Target, a CheW-like domain-containing protein from Cyanophyceae: MLLTENDASLPALDPSILSQDPLGLSPLPKDNRKRFLRFVLSKDYQALLSLSYVVEAMQLPSSDILPIPDMASCIMGVCVWKGETLWVVDFNHLVGYESLYQRSQLVETLNVVVVQDNGQTLGLVVEQISDIDLFDEEEVIQSSGLCSPGLEPFISGHLPQRNSVVIKTSSIFSAPQLHAYR

Starting binder, an antibody Fv: VH: QVQLQESGPGLVKPSETLSLTCTVSGGSLRPALLSWIRQPPGKGLEWIGYIFGREPERYNPSLKSRVTISVDTAKNQFSLNLNSVTAADTAVYYCARRALSSTFGTIHYFGENVWGQGTPVTVSS VL: DIVMTQSPLSLPVTPGEPASMSCRSSQSLVRYNGLNMLDWYLQKPGQSPQLLIYLASKRASGVSDRFSGSGSGTNFTLKISRVEAEDVGVYYCMQRLRFPLTFGPGTKVDIK

The two are predicted to dock like this:
């Protein structure tokens, strides 16, 4: 009869550590797993964004975004974040997918992921924030031609077992579609 | 609450520089879209330009070679300089501010569009 | 430049009755994401302009619900459900899709 993990009587300790080495005599296994924010990208895929780039996730009324003239269509406009201006990008549109606006013109509240890289900050509008995933980056497979040409420049790989693509955050900040306003 | 006051000379000689200042009171200068608009006598409104955060200024192409908008955050002011004026630059000049809000529970991004009283400027010898 | 036109240029009104005015643009003011980049302003006699409607249909803070905006693309309408004496002035539409930002010529609303 197999013992279950619920036999742990030490709620302050990780039960998996106790079940693997109940006497605590060996070094803890190295944990190479990293945390990723999971959000909806399309009907067929979810996206994963490394939490190392995420400052926060928030809901933003669409009325709080001021559209700016002559910006690329993926630039929704600006809002205020922590007393400063924050550029807000329609992530699905940026990567060539159907955005929330194209399916519903009455969206009142937006899910925004605030990302930062090398001192630059952007708000990314996403359809729906799902969860925090924990996985080792070595699980990511490299394959080309498995997604649309618009998305391909923005991914670092795939996790087929999670039906997900892993976003290359630096590619967002360097995207040619954003440079026209800078 | 938030009030804007234009100041500057009411009379400017042709070929000189028109300099106007807008003082913001009852609120911070930023984060906001800060604009200048003018209205020639008996005519409609003409957008001159705006400044917004750290972004490059935007100007009406018809004025771009002659106009500068600048911000002085220490004085809570923003300014208009229009070089080489002619009689065609005679107008009432307005400053305007559209505030941005950083929090839910305030939906005033577009409802806090505040204009100054306007200051008449005549270009005459 | 996007040319804005308004009709009528002069609109005599009777207090208590509805009023309507229109604004047209030389090109569509719709962004790909469905926003209509059009604002309405009222300039009362001797005053500076004030924002009434933004994004074609949204009322600015403090604006009476007697005012409503509608329309899409190149054709827009501002309606006053019940005109009051204080509604007198010139109503301007303005596009904010492309630089330079441009205003219509105005609709002057006056009491009959």

HC and LC denote the binder's heavy and light chains, each numbered sequentially. All structures and effects on binding are a model's predictions, not measurements.

The site combines a target loop, I65 to I75, with strands bearing V78, V80, T85 and W87. At the start, the HC covers these strand residues and target L66. The LC meets target P67, P69 and D70 and reaches helical H93, Y101 and Q102.

## Trial 1

HC L33R with HC L100V makes for a much worse predicted binder. Both leucines, in CDR-H1 and CDR-H3 respectively, pack against target L66, and L100 also touches target V80. The variant cannot be placed reliably. Adding charge and shortening a side chain could each disrupt this hydrophobic patch. Neither is kept.

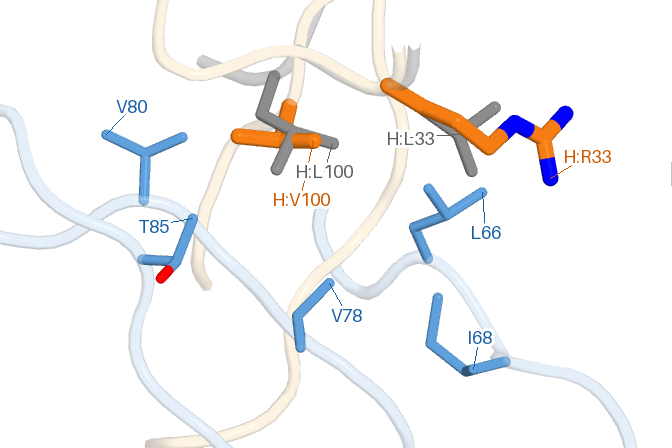
HC L33R and L100V overlaid on the earlier pose near target L66 and V80, with old side chains gray, new ones orange and target residues blue. The close-ups each come from a single predicted structure, whose polar contacts are dashed; the text goes by what most predictions agree on, which may be fewer bonds.

## Trial 2

Modeling suggests that, upon HC N113D and LC Y32N, the binder loses much of its predicted affinity. HC N113 has no stable target contact, whereas LC Y32 in CDR-L1 lies against target S73, H93 and Q102 and hydrogen-bonds to H93. No dependable pose emerges. Losing the ring is the likelier cause, though it is not tested alone.

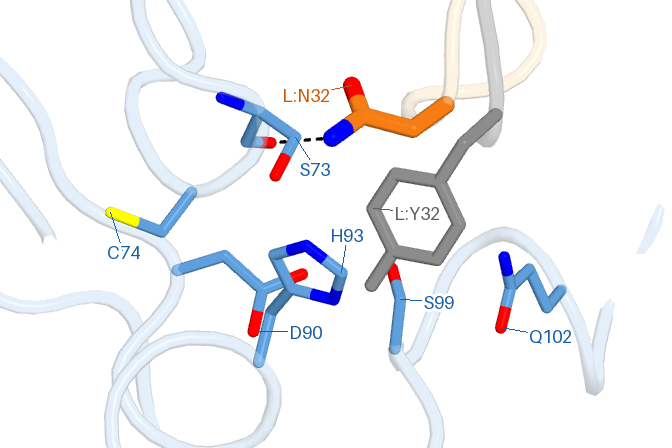
LC Y32N near target S73, H93 and Q102.

## Trial 3

LC R98G is predicted to impair binding severely. This CDR-L3 arginine rests against target D70 and forms a salt bridge with it. Glycine removes the charge and may loosen the loop, either of which could explain why the variant's pose is uncertain. The starting design remains the running best.

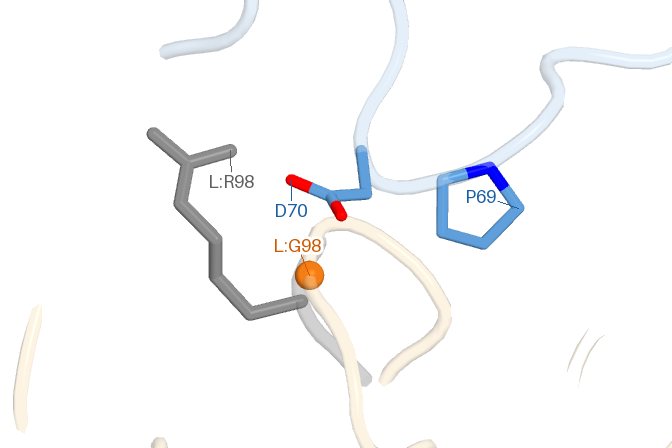
LC R98G beside target P69 and D70.

## Trial 4

The HC S101G variant is predicted to bind more strongly than the running best. Serine and glycine alike only graze target V80, so contacts do not explain the gain. Glycine may let CDR-H3 adopt a more comfortable conformation. The substitution is carried forward.

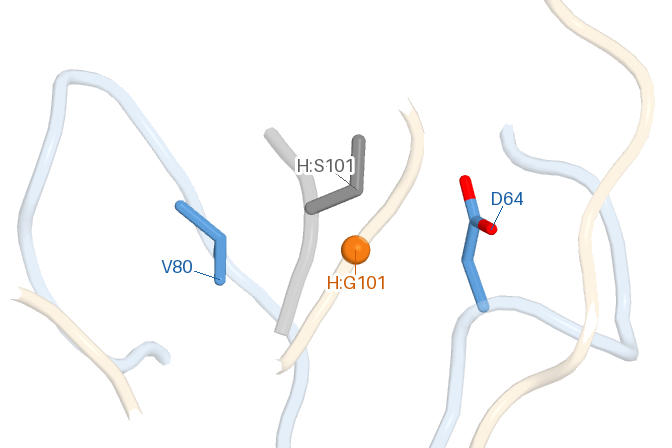
HC S101G near target D64 and V80.

## Trial 5

The pair LC Y32R and LC M37W greatly weakens the modeled interaction. In the running best, these CDR-L1 residues sit against target S73 and P67, respectively. The variant has no credible pose, and this trial cannot separate the new charge from the added bulk. Both are discarded.

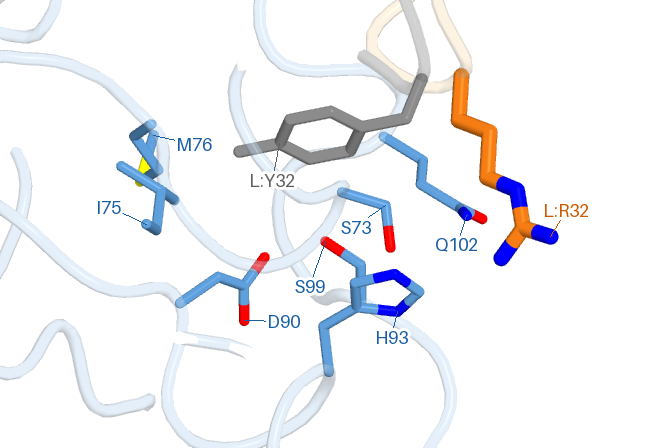
LC Y32R overlaid on the earlier pose near target S73, D90 and H93.

## Trial 6

With LC M37W alone, predicted binding drops sharply. Flexible methionine fits against target P67, whereas the tryptophan variant cannot be positioned with confidence. The rigid indole is presumably too large for this space, which would suffice to explain trial 5.

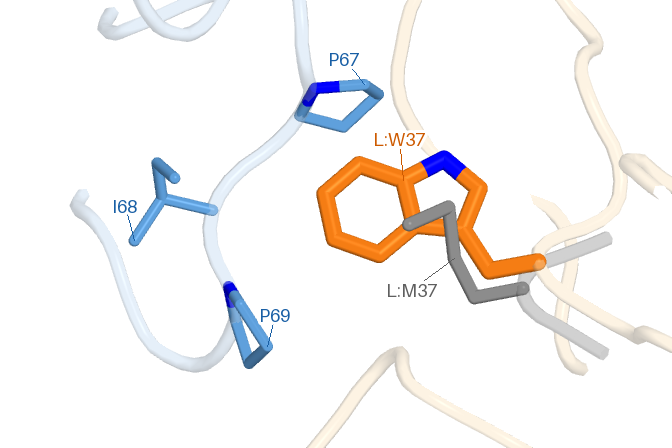
LC M37W beside target P67, I68 and P69.

## Trial 7

Combining HC P31N and LC M37W gives a far poorer binder in the model. HC P31 in CDR-H1 touches target V80, and LC M37 touches target P67, but the new contacts are unresolved. Because M37W is so damaging alone, the result says little about P31N. Neither is retained.

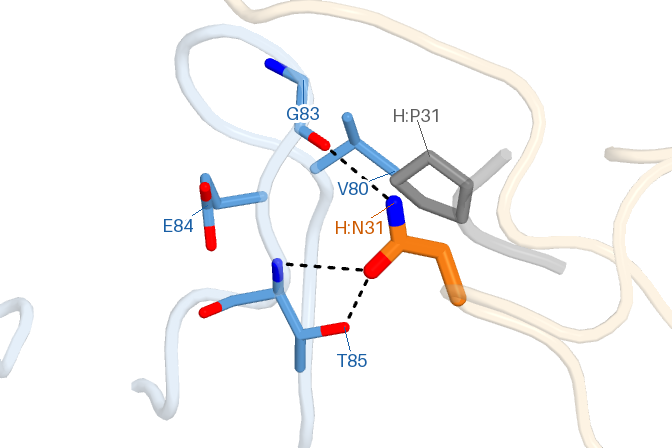
HC P31N near target V80, G83 and T85.

## Trial 8

Upon HC Y109F and LC Y32A, modeled affinity falls steeply. HC Y109 in CDR-H3 lies against target D64 and L66, and LC Y32 against target S73. The variant yields no trustworthy pose. One tyrosine loses only its hydroxyl and the other its whole ring, so suspicion falls on Y32A, without proof. The running best stands.

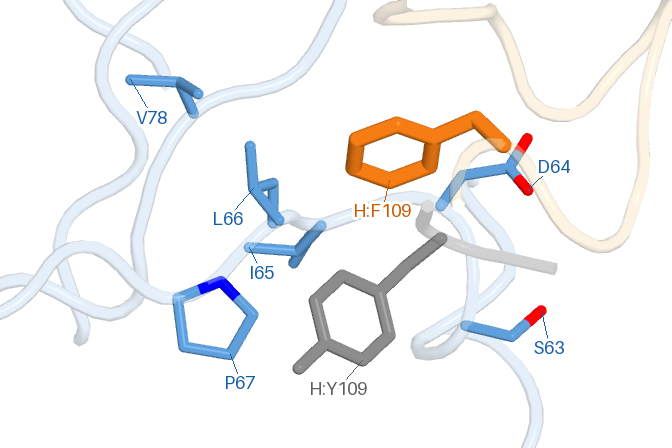
HC Y109F near target S63, D64 and L66.

## Trial 9

HC P31N with LC F99T is predicted to improve binding. HC N31 keeps proline's contact with target V80 and adds hydrogen bonds to T85 and to the backbone of G83 and T85. In CDR-L3, LC T99 gives up the ring's contact with target P69 but keeps the packing and backbone hydrogen bond to D70, and adds another hydrogen bond there.

Elsewhere, HC R30, Y50 and R58 gain contacts with target G83, P69 and D70, respectively. HC R54 loses a salt bridge to target E84, HC F52 leaves W87, and LC R98 no longer packs against D70. Both new side chains appear to suit their polar partners, and they are kept with shared credit.

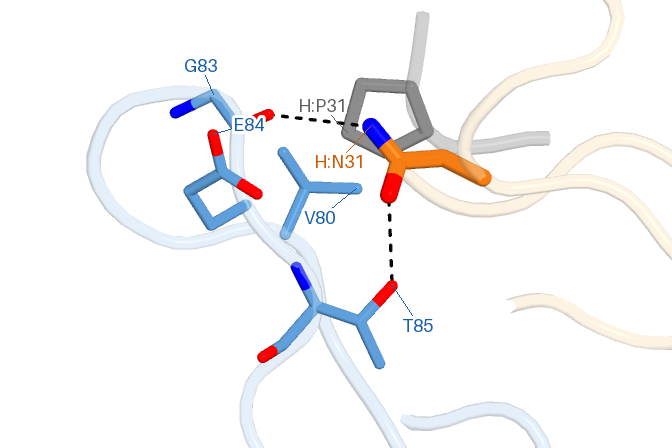
HC P31N with target V80, G83, E84 and T85.

## Trial 10

The variant carrying HC F52L and HC Y109E is expected to bind less strongly than the running best. In CDR-H2, leucine retains phenylalanine's contacts with target I68 and V78 but misses T85. HC Y109 only brushes target S63 and D64, and glutamate finds no lasting partner, although HC F110 gains target I65. Reduced packing or repulsion from target D64 may be responsible. The pair is dropped.

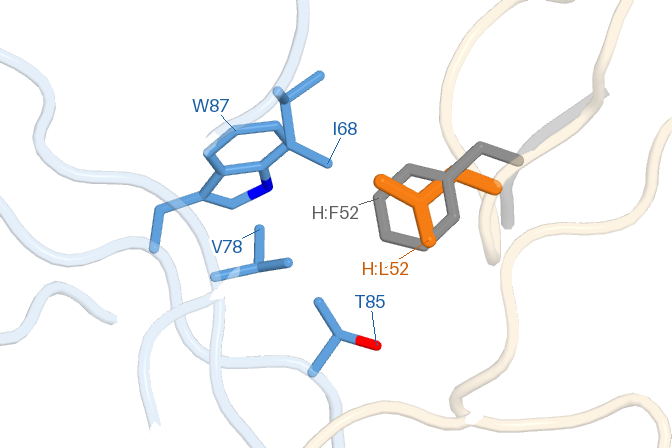
HC F52L among target I68, V78, T85 and W87.

## Trial 11

Together, HC R30K and HC F110N strengthen the predicted interaction. HC R30 hydrogen-bonds to the target G83 backbone and forms a salt bridge with E84, while lysine holds neither steadily in this model. In CDR-H3, HC N110 gives up phenylalanine's contact with target P67, stays against L66 and hydrogen-bonds to the I65 backbone. Pairing an amide with this backbone is a plausible, though unisolated, source of the gain. Both are carried forward.

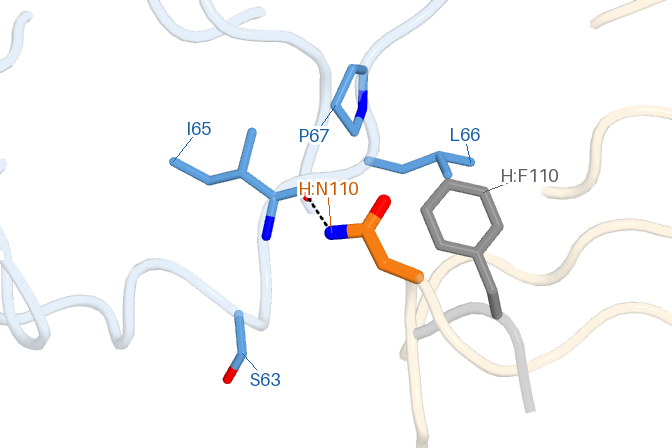
HC F110N beside target I65, L66 and P67.

## Trial 12

When HC L100Y and HC Y109R are introduced, computed binding goes up. HC Y100 keeps leucine's contacts with target L66, V78 and V80, extends to C79 and T85, and hydrogen-bonds to T85. HC F52 withdraws from V78 and T85, and HC L33 regains L66. HC R109 loses tyrosine's contacts with target S63 and D64 and forms no persistent new ones.

Tyrosine seems to suit a hydrophobic patch with a polar rim, but arginine may also help through its charge near target D64. The pair joins the running best.

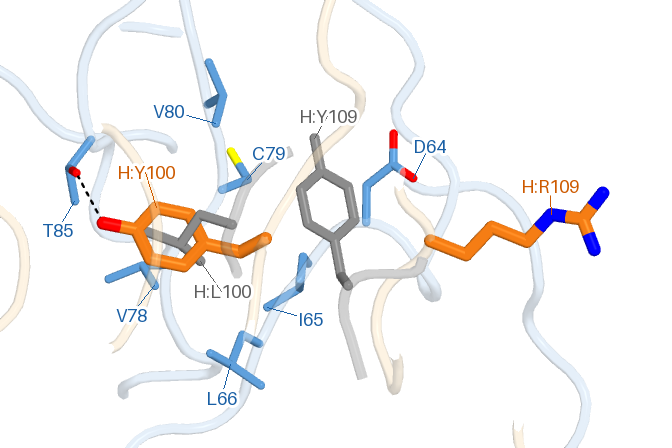
HC L100Y and Y109R with target D64, L66, V78, V80 and T85.

## Trial 13

HC E55D with LC N33L makes for a markedly worse predicted binder. In CDR-H2, the shorter aspartate still touches target W87 but loses glutamate's hydrogen bond to it and the salt bridge to target R182. LC L33 keeps asparagine's contact with target Y101, adding a backbone hydrogen bond there and packing against M76 and V107.

The pose also shifts: HC F52 and LC Y32 gain contacts, but HC L33 and R98 leave target L66, and HC Y100 stops packing against T85. These losses and the broken polar links apparently outweigh the gains. Neither substitution is kept.

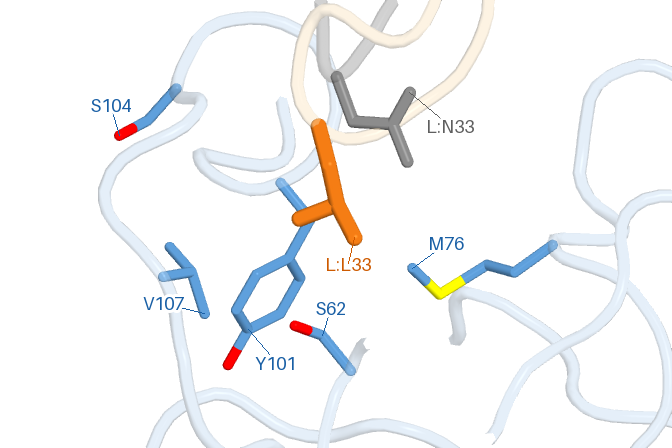
LC N33L near target M76, Y101 and V107, with the old binder overlaid on the new pose.

## Trial 14

Upon HC Y100K and HC N110M, the binder roughly retains its modeled affinity. Lysine trades tyrosine's strand contacts for packing along target D64, I65 and L66 and a hydrogen bond to the S63 backbone. Methionine loses asparagine's contact with L66 and its bonds to the S63 and I65 backbone.

HC F52 returns to target V78 and T85 and HC R58 packs against D70, while HC L33 leaves L66 and HC E55 loses its hydrogen bond to W87. The exchanges seem to balance, and the running best is unchanged.

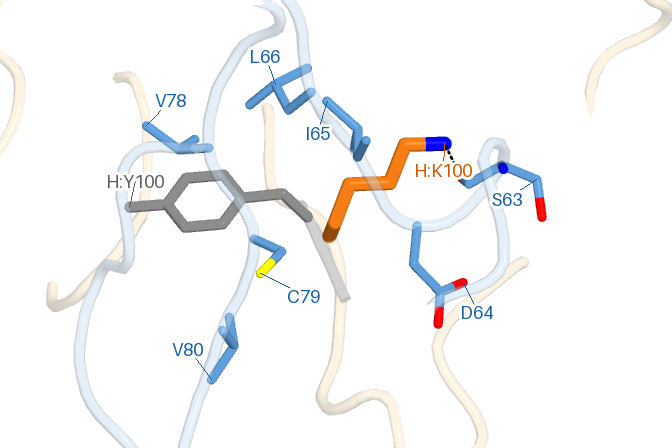
HC Y100K with target S63, D64, L66, V78 and V80.

## Final design

The best design overall comes from trial 12: VH: QVQLQESGPGLVKPSETLSLTCTVSGGSLKNALLSWIRQPPGKGLEWIGYIFGREPERYNPSLKSRVTISVDTAKNQFSLNLNSVTAADTAVYYCARRAYGSTFGTIHRNGENVWGQGTPVTVSS VL: DIVMTQSPLSLPVTPGEPASMSCRSSQSLVRYNGLNMLDWYLQKPGQSPQLLIYLASKRASGVSDRFSGSGSGTNFTLKISRVEAEDVGVYYCMQRLRTPLTFGPGTKVDIK

It carries HC R30K, P31N, L100Y, S101G, Y109R and F110N, plus LC F99T. It is predicted to bind far better than the start, with a confidently modeled interface in which HC K30 does reach target G83 and E84.

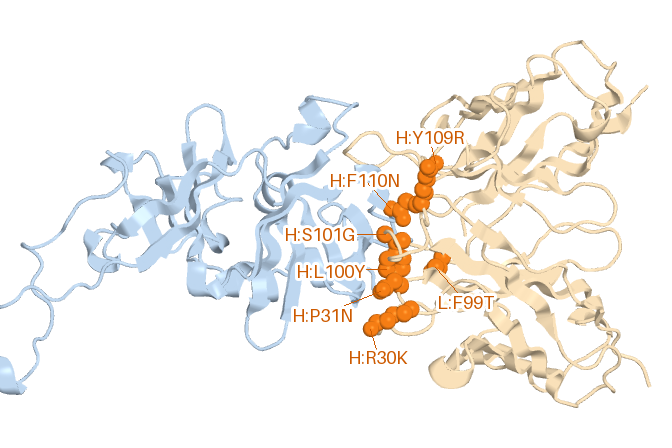
The final complex, with the target pale blue, the binder pale orange and side chains that differ from the start as orange spheres.

## What the target favors

The predictions favor nonpolar cover for target L66, V78 and V80, supplied by HC L33 and Y100, with aromatic HC F52 against target I68 and W87. Lysine at HC 100 is an alternative when paired with M110, and glycine is preferred to serine at HC 101.

Around this core, they favor compact hydrogen-bonding side chains: HC N31 for target G83 and T85, HC N110 for the S63 and I65 backbone, and LC T99 for D70. Charges are matched by HC K30 at target E84, HC R58 at D70 and HC E55 at R182.

The clearest substitutions to avoid are tryptophan at LC 37, against target P67, and glycine at LC 98. Evidence from paired substitutions also argues against replacing LC Y32, shortening HC E55 or L100, and placing arginine at HC 33 or glutamate at HC 109.